# An antibody on the helical face of a nucleotidyltransferase domain

The surface covered by this antibody centred on a short helix, where positively charged and aromatic side chains lay side by side. It belonged to a polymerase beta nucleotidyltransferase domain-containing protein from the Patescibacteria group. All structures and binding outcomes here were computed, not measured.

Target sequence: MTKQLQAEIKTIVDQLVTHYKPEKIILFGSGARGEATDESDLDILVVKKTDDNYHDRVREVSHFLSSQRPLDIVVLTPDELTKAVDEKRLFIRQIFKYGTTLYEASAQ

Starting antibody Fv: VH: QVQLQQSGPELVKPGASVKMSCKASGYVSTNDFVGWVKQRTGQGLEWIGEIYPQYGLAYYNEKFKDKATLTADKSSNTAYMQLSSLTSEDSAVYFCARTEEDNKDSYAYWGQGTTVTVSS VL: DIELTQSPASLSASVGETVTITCRASGNVGIYLAWYQQKQGKSPQLLVYKVSNLADGVPSRFSGSGSGTQYSLKINSLQPEDFGSYYCQHDSIDSLATFGGGTKLEIK

Predicted starting complex, target first:
């Protein structure tokens, strides 16, 4: 992972933690595999307890994120993540094989 | 180096089930997957499925989703495959294989195979 | 689902010859293509991972190449210990793993 990409990821994580306060942030896709180029999307899973519908979550997050590259942001609740694991969805396979936890809120 | 030791050969009757094991020794990464591969005599390799032992998360080739059940015991570094409702088509050698930390898209380590013979 | 078609299905060659085995994917597998060697009565062994990287202990007379949907394994200066079966395998992020049908290499 290049220093530039590390700095971009850190900025995204800081913005999410500051403005959205998620439970967990996971990098997946080419960025987590160390295969990202300057033209690659960054794939980010955000785990956030919320009653908002999916579209509104992504819209809210998009308002405060600044990124020089395309972001593919997935926002799931903890329960939705559990269901995705139980349903064996393919993006979960990628997360377990190649995912990197970027942030995890302290358990209280 | 990881070494994979599979359970011994099985001679079983049609309609029965069999459960075989694949025990890893040596350094084992928390992010490794264990794959399972079928090979009938004189035939090629067929991917059955894989399991992530940390959480028991398994994915199956559609052909095998009603035939094979993958489980794991992370405390003993042992993965298991159960084959159900056996027929002569299930007579084969079954390999387990394991990825490694720096290369999770291919199988660096292979067990010796477990031969299953289904006979009437 | 991505299918892999290997050719030829069988091949006879003499010691010292150079041979090439091909693997064609029904969809883009990118860098997620590996090659395995299986000698008669033995387990498969990893030869090449991520298209062109030789596994530990594999002689430099082996080389892999390709991209997208077409891939090749080349064996320069064939040795007696090289006969056996060869399989390509993919594990792309959008599909589960599959193996090619195999190529049996026999010494003439």
């Amino acid at each position: 992972m290049t220093k530039q990409l590390q700095a971009e990821i850190k900025t995204i994580v800081d913005q999410l933690v500051t403005h959205y306060k998620p439970e967990k942030i996971i990098l997946f896709g080419s960025g987590a595999r160390g295969e990202a180029t300057d033209e690659s999307d960054l794939d980010i899973l955000v785990v956030k307890k919320t009653d908002d519908n999916y579209h509104d979550r992504v819209r809210e997050v998009s308002h405060f994120l600044s990124s020089q590259r395309p972001l593919d942001i997935v926002v799931l609740t903890p329960d939705e993540l559990t269901k995705a694991v139980d349903e064996k969805r393919l993006f979960i396979r990628q997360i377990f094989k190649y995912g990197t936890t970027l942030y995890e809120a302290s358990a209280q | 180096q990881v070494q994979l030791q599979q359970s011994g050969p099985e001679l079983v009757k049609p309609g029965a089930s069999v459960k075989m094991s694949c025990k890893a020794s040596g350094y084992v990464s928390t992010n490794d997957f264990v794959g399972w591969v079928k090979q009938r005599t004189g035939q090629g390799l067929e991917w059955i499925g894989e399991i992530y032992p940390q959480y028991g998360l398994a994915y199956y080739n559609e052909k095998f989703k009603d035939k094979a059940t993958l489980t794991a015991d992370k405390s003993s570094n042992t993965a298991y495959m159960q084959l159900s409702s056996l027929t002569s088509e299930d007579s084969a050698v079954y390999f387990c294989a394991r990825t490694e930390e720096d290369n999770k898209d291919s199988y660096a380590y292979w067990g010796q195979g477990t031969t299953v013979t289904v006979s009437s | 689902d991505i299918e892999l078609t290997q050719s030829p299905a069988s091949l006879s060659a003499s010691v010292g010859e150079t041979v090439t085995i091909t693997c064609r994917a029904s969809g883009n597998v990118g860098i997620y293509l590996a090659w395995y060697q299986q000698k008669q009565g033995k387990s498969p062994q990893l030869l090449v991972y991520k298209v062109s990287n030789l596994a530990d202990g594999v002689p430099s007379r082996f080389s892999g190449s390709g991209s997208g949907t077409q891939y090749s394994l080349k064996i320069n200066s064939l040795q007696p210990e090289d006969f056996g079966s060869y399989y390509c395998q993919h594990d792309s992020i959008d599909s589960l793993a599959t193996f090619g049908g195999g190529t049996k290499l026999e010494i003439k």

Numbering runs sequentially along each chain, not by an antibody scheme. Antibody residues are labelled heavy or light, and all others are the target's.

At the start, heavy Glu50 and light Asp91 formed salt bridges with target Arg93 and Lys97. Heavy-chain aromatic rings gathered around Phe96, while the light chain reached Arg33 and Glu35. Each mutant was made from the best design so far, called the working design.

## The light-chain loops and CDR-H3

Light Tyr32Lys replaced a CDR-L1 tyrosine that lay against target Arg33 and Glu35 and hydrogen-bonded to both. Predicted binding was reduced. The mutant could not be placed reliably on the target, so its contacts were unknown. Losing the ring and adding a positive charge near Arg33 may both have hurt.

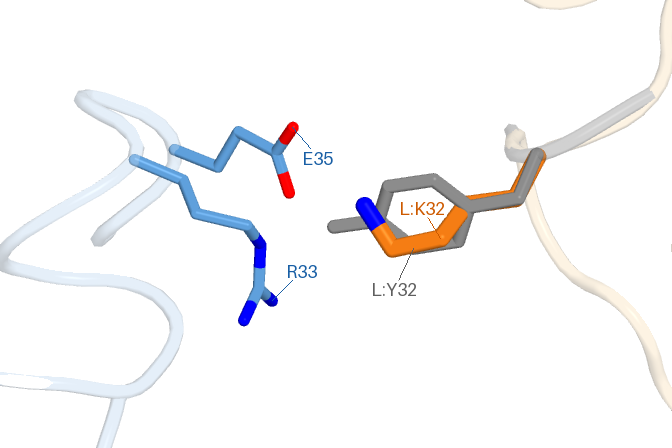
Light Tyr32Lys laid onto the earlier pose, with the old side chain in gray, the new one in orange, and target Arg33 and Glu35 in blue. Each close-up shows one of several predicted models, with close polar atoms joined by dashes; the text goes by what most predictions agree on, which may be fewer bonds.

Light Ile93Pro changed a CDR-L3 residue that touched target Arg33 and Gln94. Predicted binding improved, and this became the working design. Proline kept those contacts and added Tyr98, although the backbone of heavy Lys104 lost its hydrogen bond to Lys97. Because proline restricts the backbone, it may have held the loop in a shape suited to the helix.

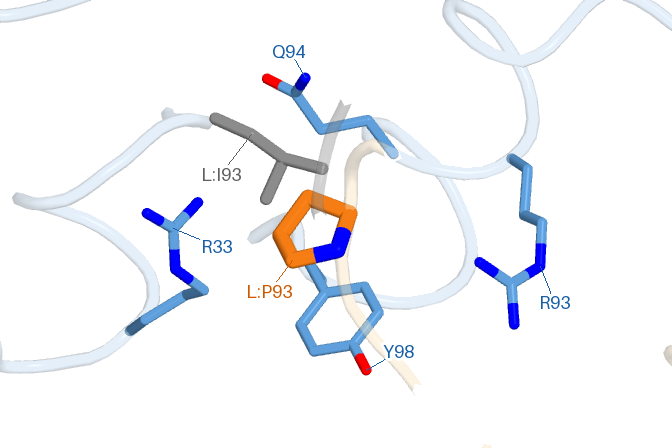
Light Ile93Pro with target Arg33, Arg93, Gln94 and Tyr98.

In CDR-H3, heavy Lys104Met removed the charge from a side chain resting on target Lys97. Predicted binding was essentially unchanged, and the substitution was not kept. Methionine rested on the same residue, suggesting that this contact relied more on a long, flexible side chain than on its charge.

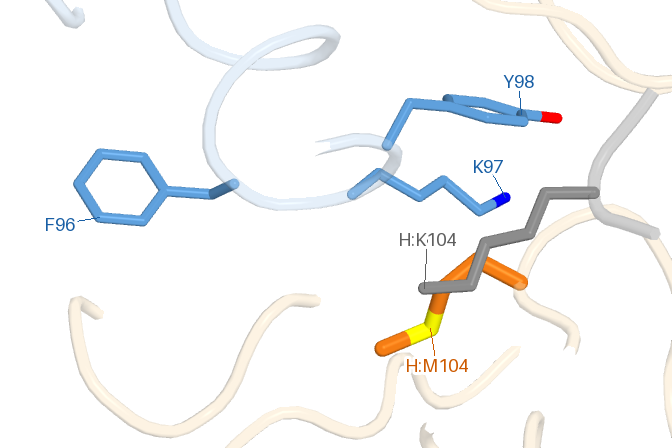
Heavy Lys104Met beside target Phe96, Lys97 and Tyr98.

Light Ser92Thr added a methyl group to a CDR-L3 residue whose backbone hydrogen-bonded to target Arg93. It made no appreciable difference to predicted binding, so serine stayed. Threonine made the same bond, as might be expected for a contact that did not use the side chain.

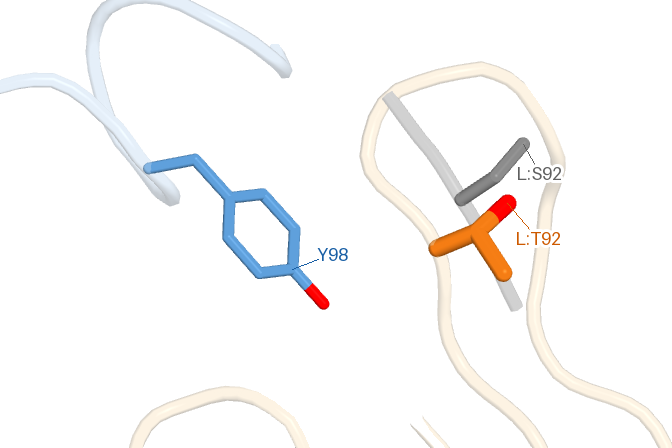
Light Ser92Thr near target Tyr98.

## Around the target's positive charges

Light Asp91His altered the CDR-L3 aspartate that paired with target Arg93 and Lys97 and hydrogen-bonded to Tyr98 through both backbone and side chain. The substitution reduced predicted binding. Histidine offered a hydrogen bond to Arg93 but no salt bridges. CDR-H3 gained contacts with Lys97 and Tyr98, but these apparently could not make up for the missing negative charge.

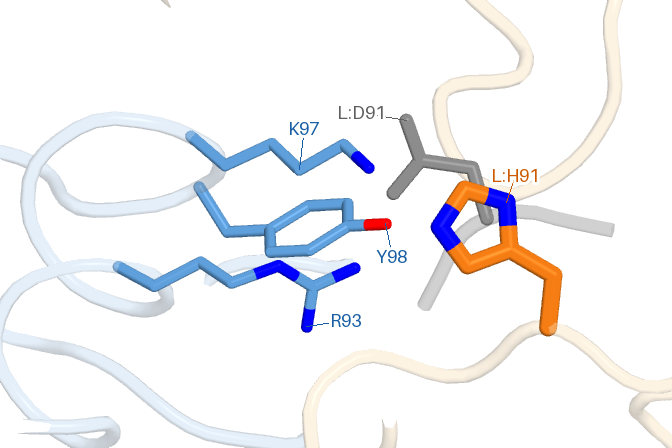
Light Asp91His with target Arg93, Lys97 and Tyr98.

Light Asp91Arg reversed the charge of that same partner of Arg93 and Lys97. Predicted binding was greatly reduced, and no dependable complex emerged. A long, positive side chain was probably repelled by the target's basic pair. Together with the histidine result, this pointed to a need for an acid here.

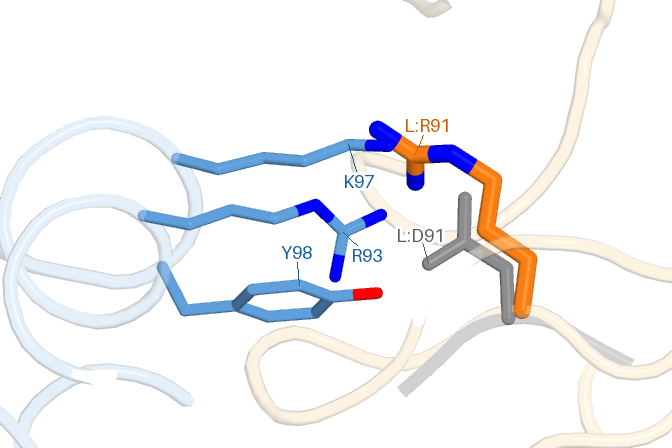
Light Asp91Arg laid onto the earlier pose, beside target Arg93, Lys97 and Tyr98.

Heavy Ala58Glu, heavy Asp105Glu and light Ala97Gln came together. The heavy alanine, in CDR-H2, had no steady contact, the aspartate lay against target Tyr98, and the light alanine grazed Arg93. Predicted binding was reduced. Heavy Glu58 gained a salt bridge to Lys88, but heavy Glu105 only brushed Tyr98, and light Gln97 scarcely reached Arg93 and Lys97. Heavy Phe33 also lost contact with Phe96, and light Ser92 its bond to Arg93. Losses along the helix may have outweighed the new charge pair.

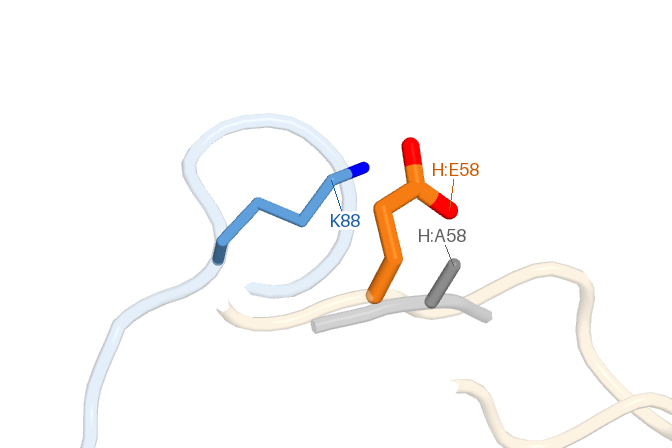
Heavy Ala58Glu with target Lys88.

Light Asp91His, light Ser92Val and light Pro93Gln rewrote a stretch of CDR-L3 that touched target Arg33, Arg93, Gln94, Lys97 and Tyr98. A large reduction in predicted binding followed, with no trustworthy placement of the antibody. The histidine had already been unfavorable alone, and giving up the proline plausibly added to the cost.

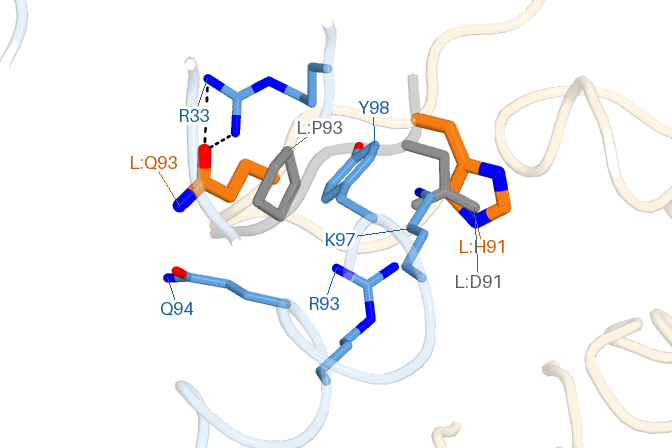
Light Pro93Gln and light Asp91His with target Arg33, Arg93, Gln94, Lys97 and Tyr98.

Light Pro93Asp put an acid where proline had nestled against target Arg33, Gln94 and Tyr98. Predicted binding was sharply reduced. Aspartate formed a salt bridge with Arg33 and a backbone hydrogen bond with Gln94, but no longer touched Tyr98. The contacts alone did not explain so large a drop. A looser loop, or the cost of drawing a charged group out of water, may have contributed.

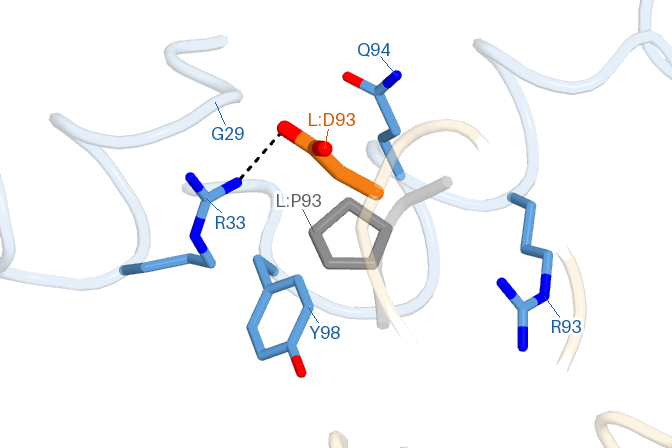
Light Pro93Asp among target Gly29, Arg33, Arg93, Gln94 and Tyr98.

## The aromatic rings and their neighbours

Heavy Phe33Pro, heavy Tyr52Arg and heavy Lys104Met changed each of the heavy-chain binding loops. The phenylalanine had covered target Phe96 and Lys97, the tyrosine Phe96, and the lysine Lys97. This mutant showed greatly reduced predicted binding, and its position on the target was uncertain. Since the methionine had been neutral alone, the likelier cause was replacing the rings around Phe96.

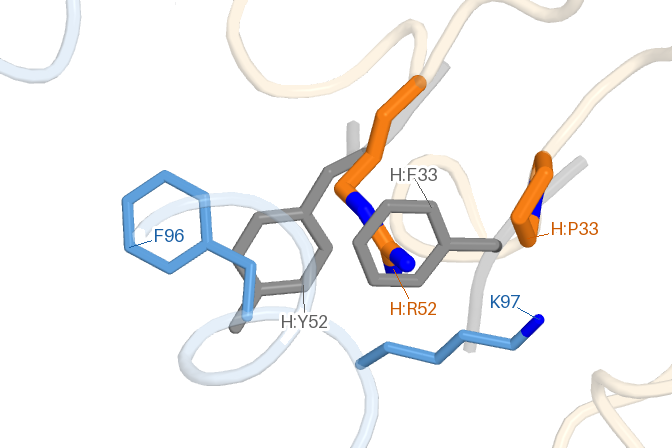
Heavy Tyr52Arg and heavy Phe33Pro with target Phe96 and Lys97.

Another mutant joined heavy Tyr52Arg to light Ser92Asp and light Pro93Ile. The tyrosine had touched target Phe96, the serine backbone Arg93, and the proline Arg33, Gln94 and Tyr98. Predicted binding was much reduced, leaving no reliable structure to inspect. Restoring isoleucine undid an earlier gain, and arginine may have suited this basic surface poorly, but the effects could not be separated.

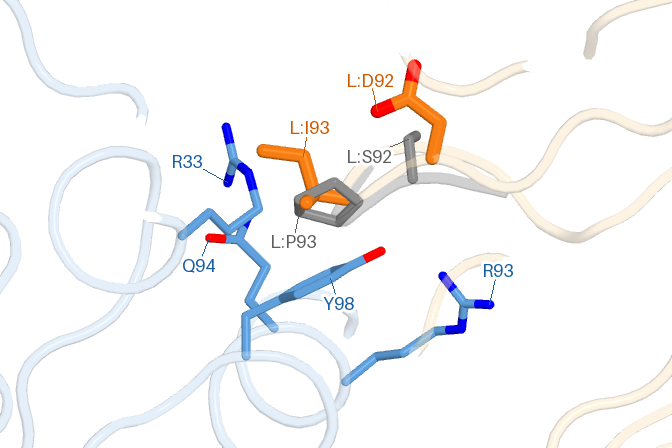
Light Pro93Ile and light Ser92Asp with target Arg33, Arg93, Gln94 and Tyr98.

Heavy Leu57Gly was combined with light Tyr32Pro and light Leu96Arg. The heavy leucine had touched target Val85 and the light leucine Arg93, while the tyrosine bonded to Arg33 and Glu35 and leaned on Tyr98. The combination strongly reduced predicted binding and gave no convincing arrangement of the complex. It removed nonpolar surface from both chains and probably put a positive charge beside Arg93.

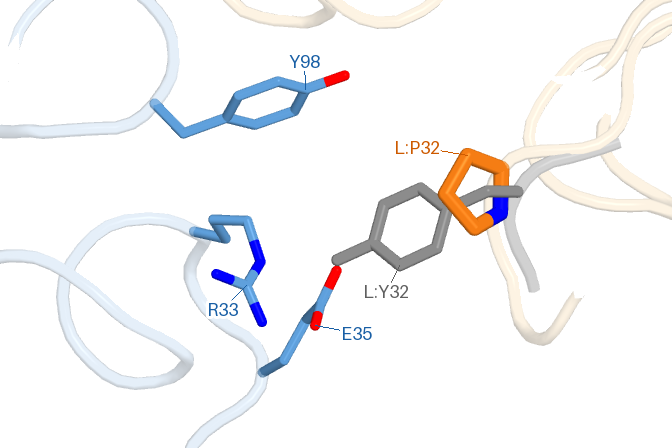
Light Tyr32Pro laid onto the earlier pose, with target Arg33, Glu35 and Tyr98.

Heavy Phe33Tyr, heavy Glu50Met and light Ser92Phe changed, respectively, the ring on target Phe96 and Lys97, an acid paired with Arg93 and Lys97, and a backbone partner of Arg93. Predicted binding was greatly reduced, and the new contacts could not be established. Methionine cannot form salt bridges, which made it a likely culprit, though crowding from either new aromatic side chain was also possible.

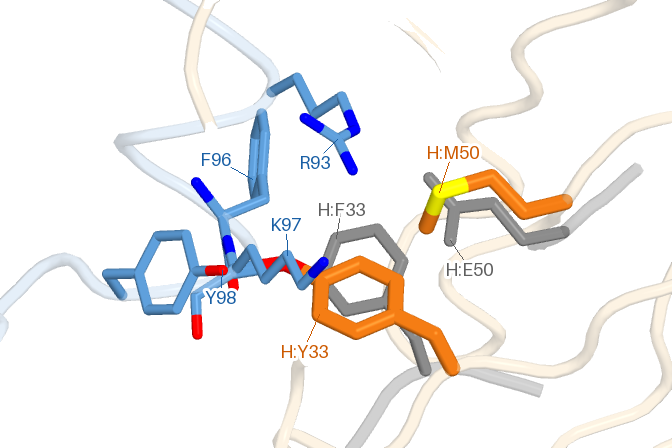
Heavy Phe33Tyr and heavy Glu50Met with target Arg93, Phe96, Lys97 and Tyr98.

## The CDR-H1 and CDR-H2 side of the interface

Heavy Phe33Gly, heavy Leu57Val and heavy Tyr59His each shrank a side chain. The phenylalanine had contacted target Phe96 and Lys97, and the leucine Val85. The tyrosine had lain along Arg89 and Arg93, hydrogen-bonding to their backbones. Predicted binding was reduced. Glycine made no steady contact, valine touched Val85 and Phe96, and histidine kept the tyrosine's packing without its hydrogen bonds. Light Asp91 also lost its bonds to Tyr98, consistent with a looser fit around the helix.

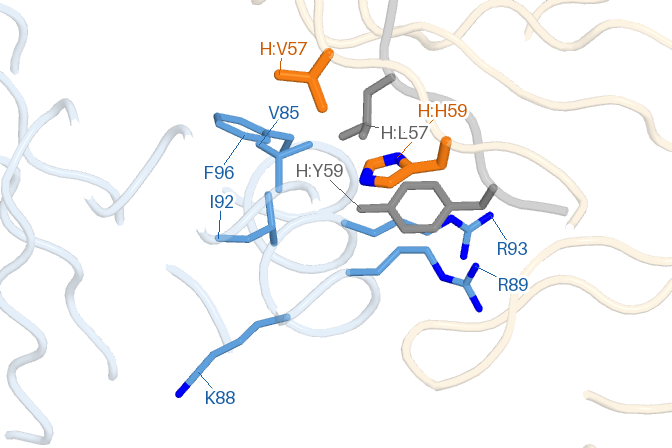
Heavy Tyr59His and heavy Leu57Val with target Val85, Lys88, Arg89, Ile92, Arg93 and Phe96.

Heavy Phe33Trp, heavy Ala58Thr and light Ser92Thr each enlarged a side chain. The phenylalanine had sat on target Phe96 and Lys97, the alanine had no steady partner, and the serine backbone bonded to Arg93. Predicted binding was greatly improved, and all three substitutions entered the working design.

Heavy Trp33 spanned Arg93 as well as Phe96 and Lys97. Heavy Thr58 just grazed Val85, and the backbone of light Thr92 bonded to both Arg93 and Tyr98. New hydrogen bonds reached the target's strands, from heavy Thr30 to Glu104 and from heavy Asn31 and heavy Tyr52 to Lys24. Meanwhile, light Tyr32 lost its bond to Glu35 and light Pro93 left Arg33.

Tryptophan's broad ring suits both aromatic neighbours and long basic side chains, so it was a plausible contributor, especially as light Ser92Thr had been neutral alone. It was never tested separately, however, so the gain belonged to the combination.

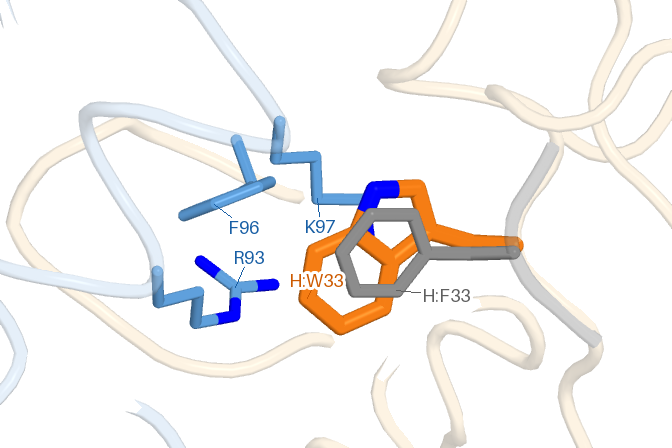
Heavy Phe33Trp with target Arg93, Phe96 and Lys97, the old binder laid onto the new pose.

Heavy Gln54Ser shortened a CDR-H2 side chain that hydrogen-bonded to target Lys24 and Glu104. Predicted binding was sharply reduced. Serine made no steady contact, and the strand bonds from heavy Thr30, heavy Asn31 and heavy Tyr52 disappeared too. New bonds from heavy Tyr55 to Lys24 and from light Tyr32 to Arg33 and Glu35 did not compensate. Glutamine's long reach and its amide, which both donates and accepts hydrogen bonds, probably supported the surrounding network.

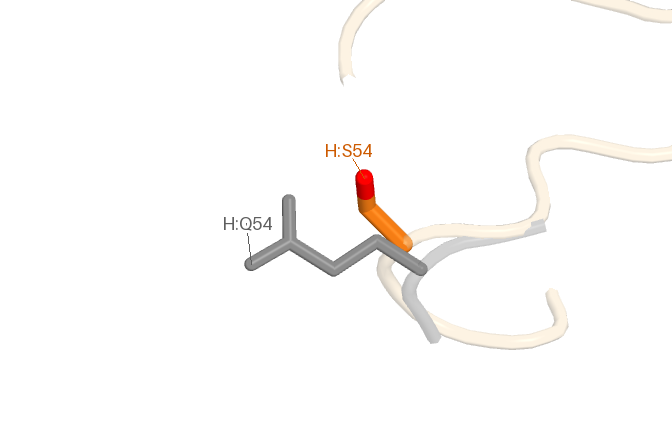
Heavy Gln54Ser, with the old binder laid onto the new pose and no target residue near enough to be drawn.

Heavy Glu50Gly, heavy Tyr55Lys and light Asp91Gly replaced the acids facing target Arg93 and Lys97, along with a CDR-H2 tyrosine. That tyrosine had hydrogen-bonded to Glu23 and nestled among Glu23, Lys24, Val47, Pro78, Leu81 and Phe96. The reduction in predicted binding was large, and no reliable complex was obtained. The basic pair had presumably lost its countercharges, while lysine seemed a poor match for the tyrosine's partly nonpolar niche.

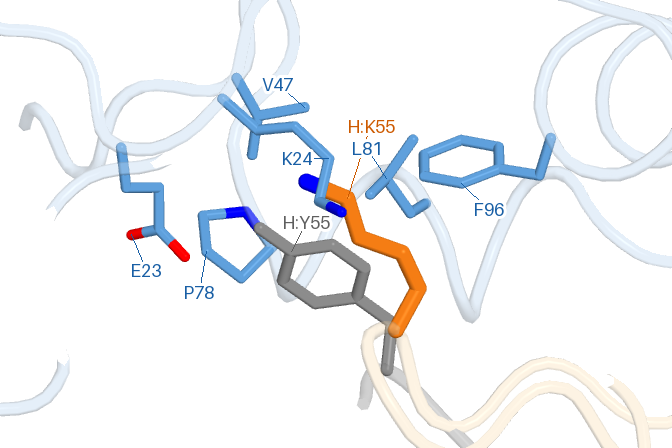
Heavy Tyr55Lys laid onto the earlier pose, among target Glu23, Lys24, Val47, Pro78, Leu81 and Phe96.

Heavy Trp33Glu, heavy Tyr55Glu and light Leu96Trp changed the ring over target Arg93, Phe96 and Lys97, the tyrosine in that niche, and a leucine touching Leu90 and Arg93. Predicted binding was greatly reduced. The antibody shifted, and heavy Glu33 formed a salt bridge with Lys97 while heavy Glu50 lost its own to that residue. Heavy Glu55 touched only Phe96, light Trp96 kept the leucine's partners, and hydrogen bonds to Lys24 and Glu104 were lost. Extra acids appeared to be no substitute for aromatic packing.

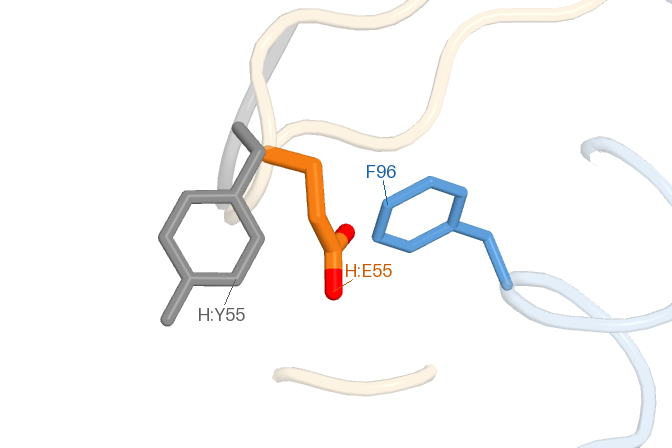
Heavy Tyr55Glu with target Phe96, the old binder laid onto the new pose.

## The interface as a whole

The best design overall carried heavy Phe33Trp, heavy Ala58Thr, light Ser92Thr and light Ile93Pro. Its predicted binding was greatly improved over the start, and its interface was modelled with confidence.

Final sequence: VH: QVQLQQSGPELVKPGASVKMSCKASGYVSTNDWVGWVKQRTGQGLEWIGEIYPQYGLTYYNEKFKDKATLTADKSSNTAYMQLSSLTSEDSAVYFCARTEEDNKDSYAYWGQGTTVTVSS VL: DIELTQSPASLSASVGETVTITCRASGNVGIYLAWYQQKQGKSPQLLVYKVSNLADGVPSRFSGSGSGTQYSLKINSLQPEDFGSYYCQHDTPDSLATFGGGTKLEIK

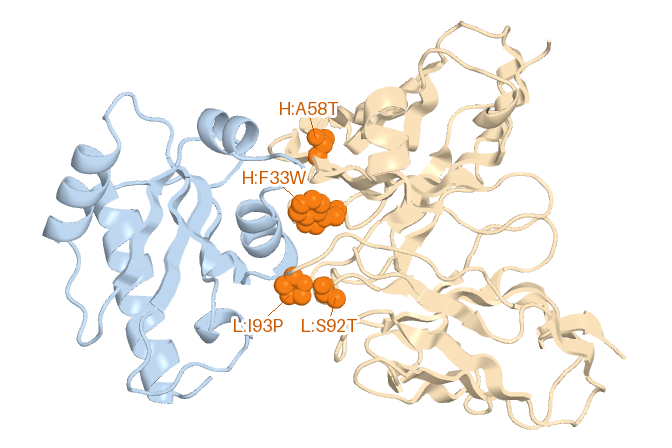
The whole final complex, with the target in pale blue, the binder in pale orange, and side chains that differ from the start as orange spheres.

The predictions favored acids at light 91 and heavy 50, facing target Arg93 and Lys97. The evidence was firmest for light Asp91, because heavy Glu50 was changed only in combinations. Around this charged centre they favored close packing: a broad aromatic at heavy 33, tyrosines at heavy 52, 55 and 59 and light 32, and leucines at heavy 57 and light 96. Most of these preferences were likewise inferred from combined substitutions.

Single substitutions supported proline at light 93, against Gln94 and Tyr98, and glutamine at heavy 54, reaching Lys24 and Glu104. Heavy 104 tolerated methionine, and light 92 accepted serine or threonine.

The predictions argued against histidine or arginine at light 91, lysine at light 32, a short side chain at heavy 54, and stripping the rings from around Phe96. Nor did they reward adding acids wherever the target was positive. Every mutant that gained a salt bridge this way also gave up packing, and its predicted binding was reduced.